# Side-chain swaps in a minibinder against an AlpA family transcriptional regulator

The target is an AlpA family transcriptional regulator.

Target sequence: MPKPSLPASAPHPTPASDDPLLTAREGAAEVRLSLPAFWRGVRDGRFPAPVYPAARAPRWVRSELRAAVMRTRMLPTEAVAARRAKKQHRVTHEMSA

Starting minibinder sequence: SMSKEELKREIKRLKARVNKYVDEFIEAMGKGDYKKTIKIIDKILDLFGKIYPLLERLYVEHGMPEEEFRRKARILRELYEDYAELREELKRMQ

Modelled complex:
């Protein structure tokens, strides 16, 4: 019954450090965000911009996406403070307009 | 008024429509067509607004456990907020 999965090796072995290109759905899943939250992170520069291997086919390099996530490391109290400061600026600007 | 099964059926139908628009959202965002993306988000948000009352009726009228309702409502609310926030960002770019 242990039906063999496809052979793990081909004549040209895959490097141990594979770094696949991800679709938007795969990228969002990789960073555990919803699609709109993921795209917002891309647009505000928190995540890298996609590459386009074909016209209108955005893809993300997995390792670059993971590195971008790691750069957001902070304590929870720092994260709350950052969100409050950003929200306060937006409210003040909207009231001035 | 709708039975439990009718409510579940309608929620399933609305969720299928959401999934269709999410596919369109992915395509429009990938093309950078932000005007179209905003219109697609509006349809997704409208559908969420239709799903929530039906979910609430399952809880209030048909015995959905409170824990299940709170979980499902929170997920729906978080998705709504994420789409709405992206929508507003895209509008500011117009």
């Amino acid at each position: 019954m242990p039906k063999p999965s496809l052979p793990a090796s081909a004549p040209h072995p895959t490097p141990a450090s594979d770094d696949p290109l991800l679709t938007a759905r795969e990228g969002a899943a990789e960073v555990r965000l919803s699609l709109p939250a993921f795209w917002r992170g891309v647009r505000d520069g928190r995540f890298p911009a996609p590459v386009y291997p074909a016209a209108r086919a955005p893809r993300w390099v997995r390792s670059e996406l993971r590195a971008a996530v790691m750069r957001t490391r902070m304590l929870p109290t720092e994260a709350v403070a950052a969100r409050r400061a950003k929200k306060q600026h937006r409210v003040t600007h909207e009231m001035s307009a | 008024s709708m039975s439990k099964e009718e409510l579940k059926r309608e929620i399933k139908r609305l969720k299928a429509r959401v999934n269709k628009y999410v596919d369109e959202f992915i395509e429009a965002m990938g093309k950078g067509d932000y005007k179209k993306t905003i219109k697609i988000i509006d349809k997704i948000l409208d559908l969420f607004g239709k799903i929530y009352p039906l979910l609430e009726r399952l809880y209030v009228e048909h015995g959905m456990p409170e824990e299940e309702f709170r979980r499902k409502a929170r997920i729906l609310r978080e998705l709504y907020e994420d789409y709405a926030e992206l929508r507003e960002e895209l509008k500011r770019m117009q």

All structures and binding outcomes here are computed predictions, and none has been measured.

## Aspartate 82 to phenylalanine

Binder Asp82, on helix 3, hydrogen-bonds to target Ser34 and rests against target Pro36. In terms of predicted binding, swapping it for phenylalanine is a large step backward from the starting design, which is kept.

The candidate has no reliable bound pose, so its contacts cannot be read. Phenylalanine cannot supply the side-chain hydrogen bond, and its ring may be too big for this spot.

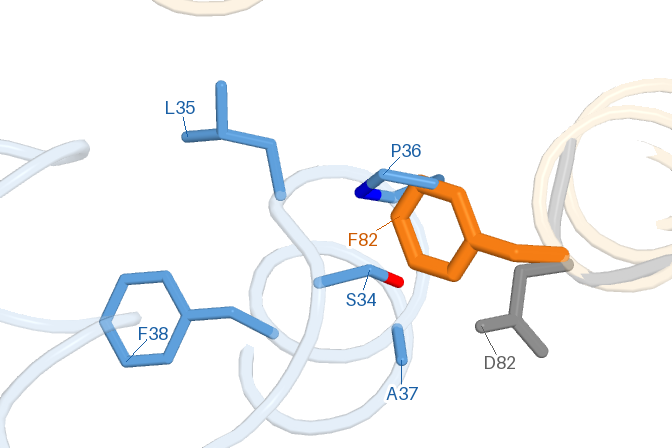
Aspartate 82 (gray) to phenylalanine (orange), overlaid on the earlier pose, with target Ser34, Pro36 and their neighbors in blue. Throughout, dashed lines are the polar contacts of just the one model drawn; a bond that most other predictions lack is treated as absent in the text.

## Phenylalanine 25 to valine

On helix 1, binder Phe25 lies against a nonpolar patch formed by target Leu35, Pro36 and Trp39. The predicted outcome of swapping it for valine is a much less stable complex, so Phe25 stays.

The binder can no longer be placed with confidence. Valine is hydrophobic too, but it is short and branched, and probably cannot cover the surface that a broad ring does.

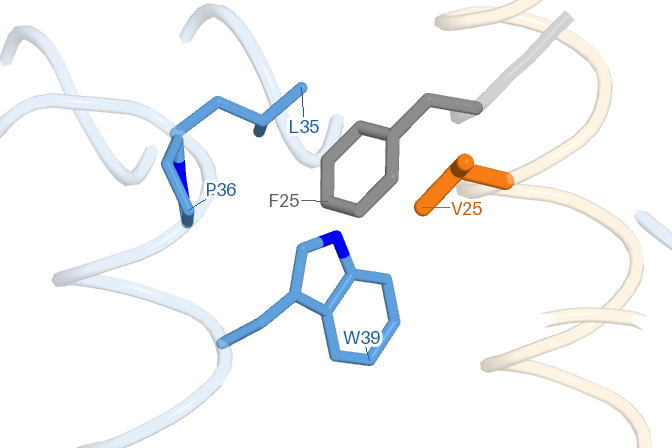
Phenylalanine 25 to valine, beside target Leu35, Pro36 and Trp39.

## Leucine 86 to tyrosine and glutamate 89 to lysine

Both swaps fall on helix 3. Binder Leu86 touches target Pro36 and Arg40, while binder Glu89 leans on Arg40 and forms salt bridges with it and target Arg43. It would seem that the pair leaves predicted affinity far lower, and neither swap is kept.

No dependable pose emerges. Tyrosine may crowd a leucine-sized space, and lysine brings positive charge toward the arginines, but the blame cannot be divided between them.

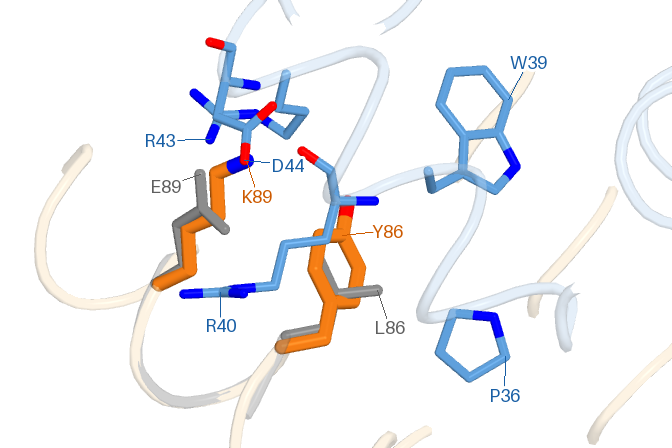
Leucine 86 to tyrosine and glutamate 89 to lysine, overlaid on the earlier pose near target Pro36, Arg40 and Arg43.

## Aspartate 82 to glutamine

This candidate puts glutamine in place of binder Asp82, the partner of target Ser34 and Pro36. Relative to the best design so far, still the starting one, the swap greatly weakens the modelled association and is dropped.

Where the binder sits is uncertain. Glutamine can form hydrogen bonds, so polarity alone is apparently not enough. Like phenylalanine, it is larger than aspartate and uncharged, which suggests that short reach, negative charge or both matter here.

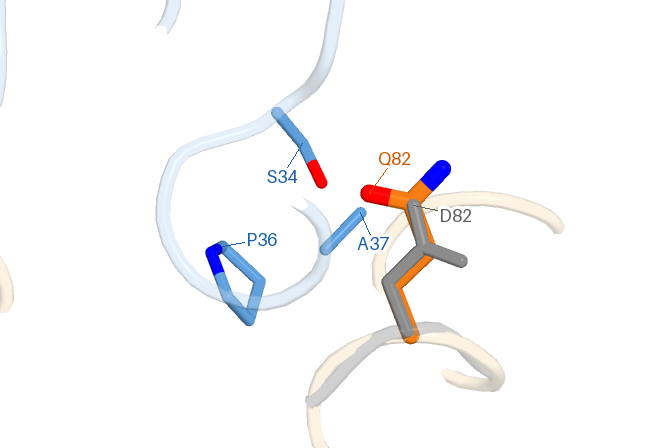
Aspartate 82 to glutamine, overlaid on the earlier pose near target Ser34, Pro36 and Ala37.

## Tyrosine 34 to tryptophan and leucine 90 to arginine

Binder Tyr34, on helix 2, only grazes target Arg43, while binder Leu90, on helix 3, packs against it. Checked computationally, tryptophan and arginine at these positions look like a major downgrade, and both are discarded.

The prediction offers no trustworthy arrangement to inspect. The new arginine could repel target Arg43, or the bulky tryptophan could crowd it. Either might be responsible.

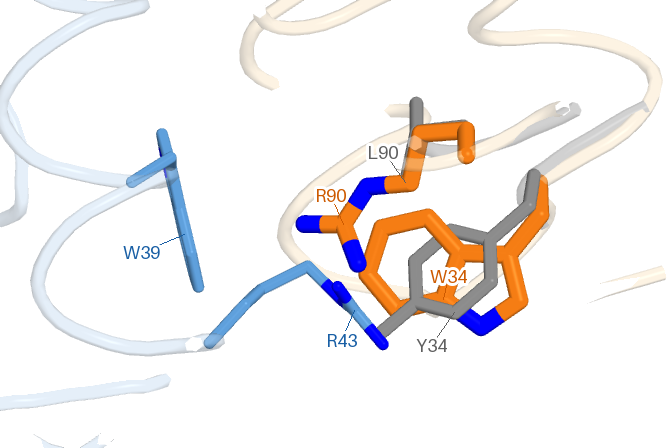
Tyrosine 34 to tryptophan and leucine 90 to arginine, overlaid on the earlier pose near target Trp39 and Arg43.

## Phenylalanine 25 to methionine

Methionine now replaces the binder ring that covers target Leu35, Pro36 and Trp39. For predicted binding, this is a large step back, and the starting design stands.

Again the pose is unresolved. Methionine has more reach than valine, yet neither substitutes for phenylalanine. The patch probably favors a flat, rigid aromatic surface over hydrophobicity alone.

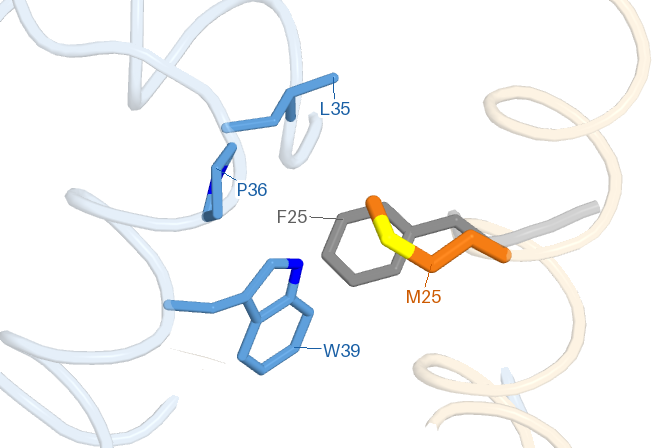
Phenylalanine 25 to methionine, overlaid on the earlier pose near target Leu35, Pro36 and Trp39.

## Glutamate 89 to leucine

Binder Glu89 lies along target Arg40 and pairs its charge with both Arg40 and Arg43. The computed outcome of swapping it for leucine is a more stable complex, and this candidate becomes the best design so far.

Leu89 gives up the salt bridges and packs against both arginines. Binder Leu86 gains contact with target Trp39, while binder Phe25 loses target Leu35 and Pro36, and binder Leu90 loses Arg43. Arginine has a hydrocarbon stem beneath its charged tip, and covering it may be worth more than salt bridges that compete with water.

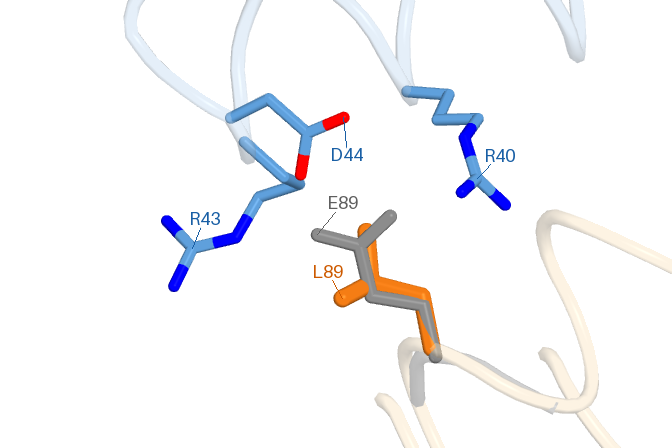
Glutamate 89 to leucine near target Arg40, Arg43 and Asp44, with the old binder overlaid on the new pose.

## Aspartate 23 to valine and isoleucine 26 to asparagine

On helix 1, binder Asp23 forms a salt bridge with target Arg25, and binder Ile26 touches target Arg25 and Leu35. Together, the swaps appear to leave predicted affinity higher, and both are carried forward with Leu89.

Val23 hardly reaches Arg25, while Asn26 keeps the Leu35 contact and adds a hydrogen bond to target Trp39. Binder Phe25 regains target Leu35 and Pro36, and binder Asp82 picks up target Ala37. Tryptophan's ring NH is a natural partner for an amide oxygen, so the new bond may help seat the helix, although neither swap is tested alone.

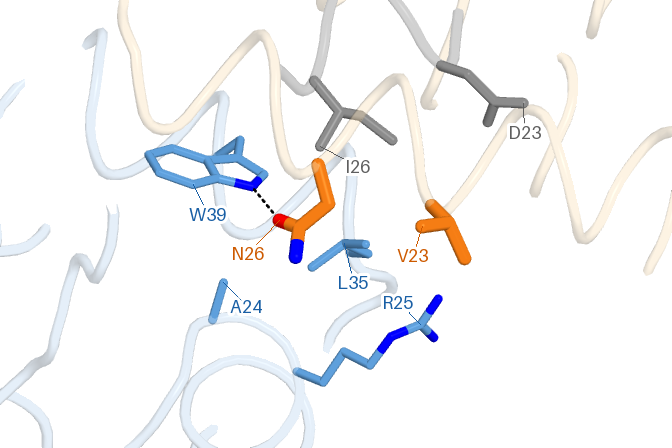
Aspartate 23 to valine and isoleucine 26 to asparagine, beside target Ala24, Arg25, Leu35 and Trp39.

## Tyrosine 34 to aspartate

In the best design so far, binder Tyr34 now rests on target Arg43 and hydrogen-bonds to it. Relative to that design, aspartate strengthens the predicted association and is kept.

Asp34 forms a salt bridge with Arg43, and binder Leu90 recovers its contact with the same residue. A plausible reading is that this arginine now has an acid for its charged tip and nonpolar neighbors for its stem.

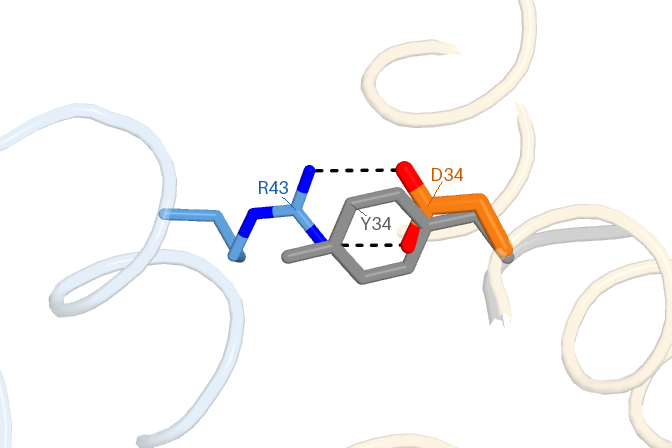
Tyrosine 34 to aspartate, beside target Arg43.

## Methionine 29 to phenylalanine

Binder Met29, on helix 1, nestles against target Trp39 and Arg43. In the computed comparison, phenylalanine looks like a severe downgrade, so Met29 remains.

Phe29 touches the same target residues, but binder Leu90 loses Arg43. That small change does not explain so large a drop. Perhaps a rigid ring fits poorly where a flexible methionine can adapt.

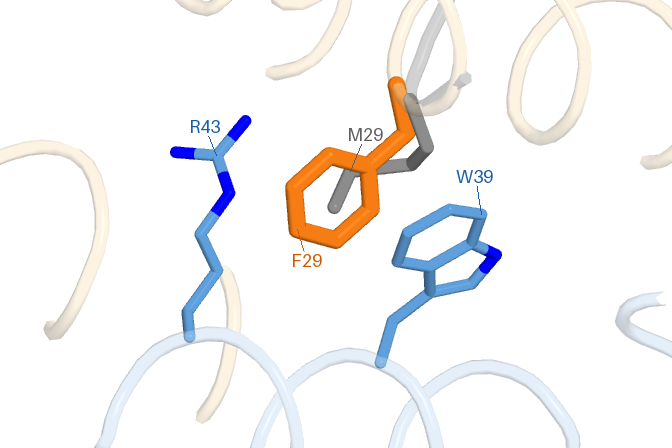
Methionine 29 to phenylalanine, beside target Trp39 and Arg43.

## Tyrosine 83 to glutamate

Binder Tyr83, on helix 3, sits against target Pro36. In terms of expected binding, glutamate is a major step backward and is not retained.

This candidate has no convincing pose. Aromatic rings often pack well against proline, and glutamate probably takes that surface away while putting a charge beside a nonpolar patch.

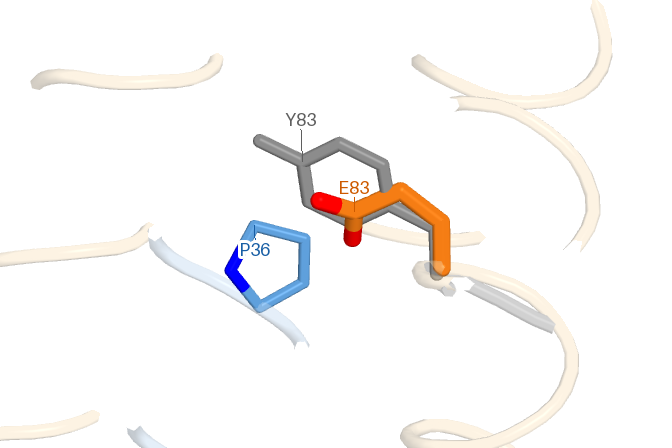
Tyrosine 83 to glutamate, overlaid on the earlier pose near target Pro36.

## Phenylalanine 48 to methionine

Binder Phe48, on helix 2, makes no consistent contact with the target. The predicted outcome of swapping it for methionine is an essentially unchanged complex, and Phe48 stays.

Met48 makes no lasting contact either. The same swap is costly at binder position 25, and the likely difference is that this ring has no regular part in the interface.

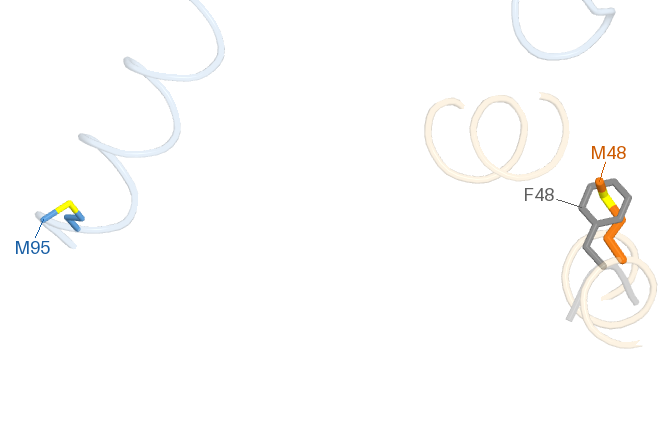
Phenylalanine 48 to methionine, shown with target Met95.

## Glycine 30 to alanine

Binder Gly30, on helix 1, hydrogen-bonds through its backbone to target Tyr52. Alanine would seem to leave predicted affinity about where it was, and is not adopted.

The hydrogen bond survives, since it needs no side chain, and the added methyl group touches target Pro58. That extra contact is apparently too minor to matter.

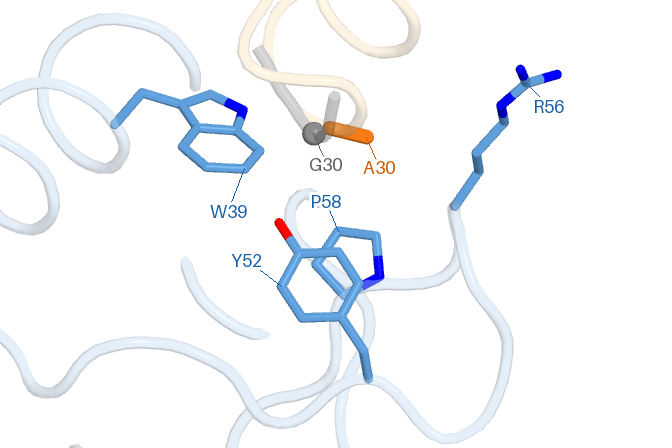
Glycine 30 to alanine, among target Trp39, Tyr52, Arg56 and Pro58.

## Leucine 90 to isoleucine

Binder Leu90, which lies against target Arg43, is swapped for its isomer. Relative to the best design so far, the modelled association is hardly altered, and leucine stays.

Ile90 only brushes Arg43. Close packing here therefore seems dispensable, at least when the replacement is nonpolar and similar in size.

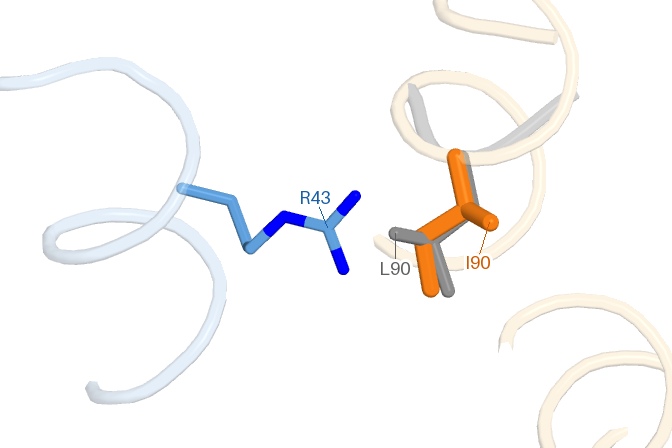
Leucine 90 to isoleucine, beside target Arg43.

## Leucine 90 to proline

The same binder leucine, on helix 3 beside target Arg43, now becomes proline. Checked computationally, this looks like a downgrade, and it is set aside.

Pro90 has no persistent target contact, and neighboring binder Leu89 loses Arg43 as well. Proline lacks the backbone NH that a helix uses for hydrogen bonding. Since isoleucine loosens the contact with little effect, local distortion of the helix is the likelier cause.

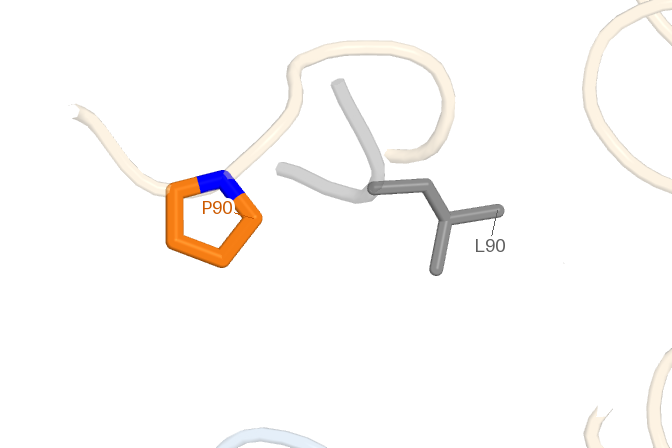
Leucine 90 to proline, with the old binder overlaid on the new pose and no target residue near enough to draw.

## Lysine 31 to glutamate

Binder Lys31, on helix 1, touches target Arg56, bringing like charges close together. In terms of predicted binding, reversing the charge with glutamate is neither a gain nor a loss, so Lys31 remains.

Glu31 scarcely meets Arg56 and forms no salt bridge. Relief from repulsion may be offset by lost packing, or this position may simply contribute little.

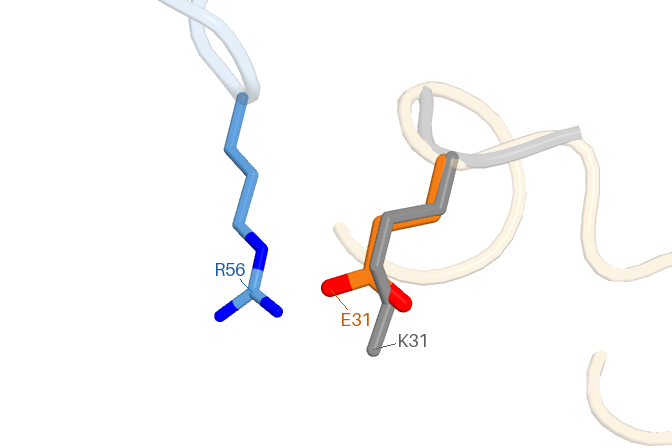
Lysine 31 to glutamate, beside target Arg56.

## Tyrosine 80 to phenylalanine

Binder Tyr80, on helix 3, has no regular partner on the target. The computed outcome of swapping it for phenylalanine is a complex about as stable as before, and the tyrosine is kept.

Phe80 likewise finds no partner. The swap removes only a hydroxyl group, which presumably does little for the interface.

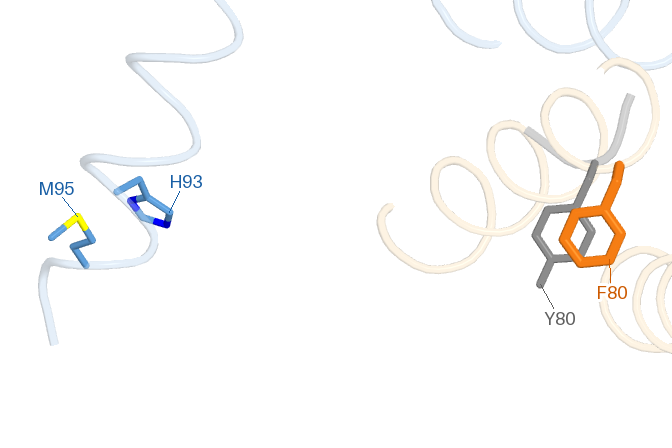
Tyrosine 80 to phenylalanine, shown with target His93 and Met95.

## Tyrosine 83 to lysine and glutamate 85 to glutamine

Binder Tyr83 covers target Pro36, while binder Glu85, also on helix 3, lies along target Arg40 and forms a salt bridge with it. These swaps appear to leave predicted affinity much lower, and neither is carried forward.

The binder's placement is too uncertain to interpret. Losing the ring at position 83 would fit the earlier result with glutamate there, but glutamine also removes the charge that pairs with Arg40, and the effects cannot be separated.

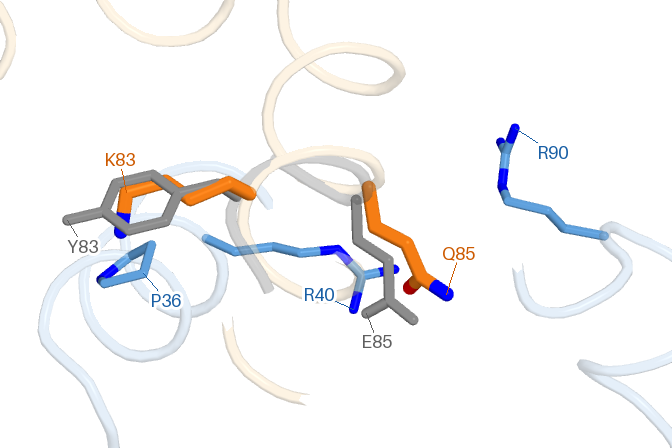
Tyrosine 83 to lysine and glutamate 85 to glutamine, overlaid on the earlier pose near target Pro36, Arg40 and Arg90.

## Leucine 86 to aspartate

Binder Leu86 fits among target Pro36, Trp39 and Arg40. Relative to the best design so far, aspartate sharply weakens the predicted association and is rejected.

No reliable pose is found. An acid might seem a good match for Arg40, but this position also faces proline and tryptophan rings. Aspartate probably loses that packing and pays to strip water from its charge.

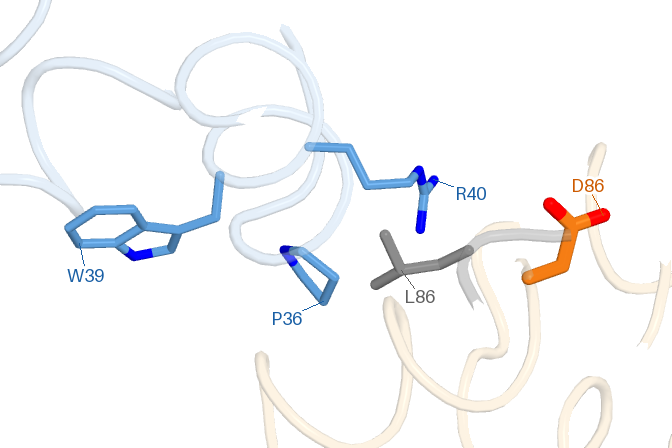
Leucine 86 to aspartate, beside target Pro36, Trp39 and Arg40.

## The final design and what the target wants

The best design overall carries aspartate 23 to valine, isoleucine 26 to asparagine, tyrosine 34 to aspartate and glutamate 89 to leucine. It is predicted to bind far better than the starting design, and its interface is modelled with confidence.

Final minibinder sequence: SMSKEELKREIKRLKARVNKYVVEFNEAMGKGDDKKTIKIIDKILDLFGKIYPLLERLYVEHGMPEEEFRRKARILRELYEDYAELRELLKRMQ

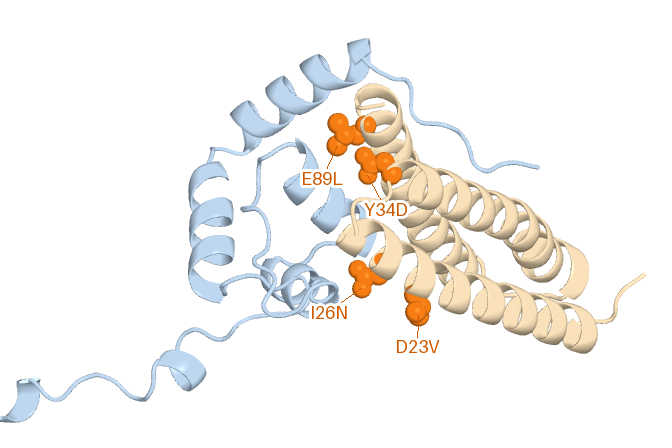
The final complex, with the target pale blue, the binder pale orange and the side chains that differ from the start as orange spheres.

Over target Leu35, Pro36 and Trp39, the predictions favor closely fitted, largely nonpolar side chains: aromatic rings at binder positions 25 and 83, leucine at 86 and flexible methionine at 29. Short polar residues complete this region. Binder Asp82 bonds to target Ser34, and binder Asn26 to target Trp39, though the benefit of Asn26 is seen only together with Val23.

Around target Arg40 and Arg43, the predictions favor a mix of packing and charge, with leucine at binder position 89 and aspartate at 34. Binder Glu85 keeps its salt bridge to Arg40, but its value is never tested alone.

The predictions argue against larger, uncharged residues at binder position 82, losing the ring at 25, adding one at 29, charge at 83 or 86, and proline at 90. New positive charge at 89 or 90 is also suspect, on the evidence of paired swaps only. The swaps tried at 30, 31, 48 and 80 make little predicted difference.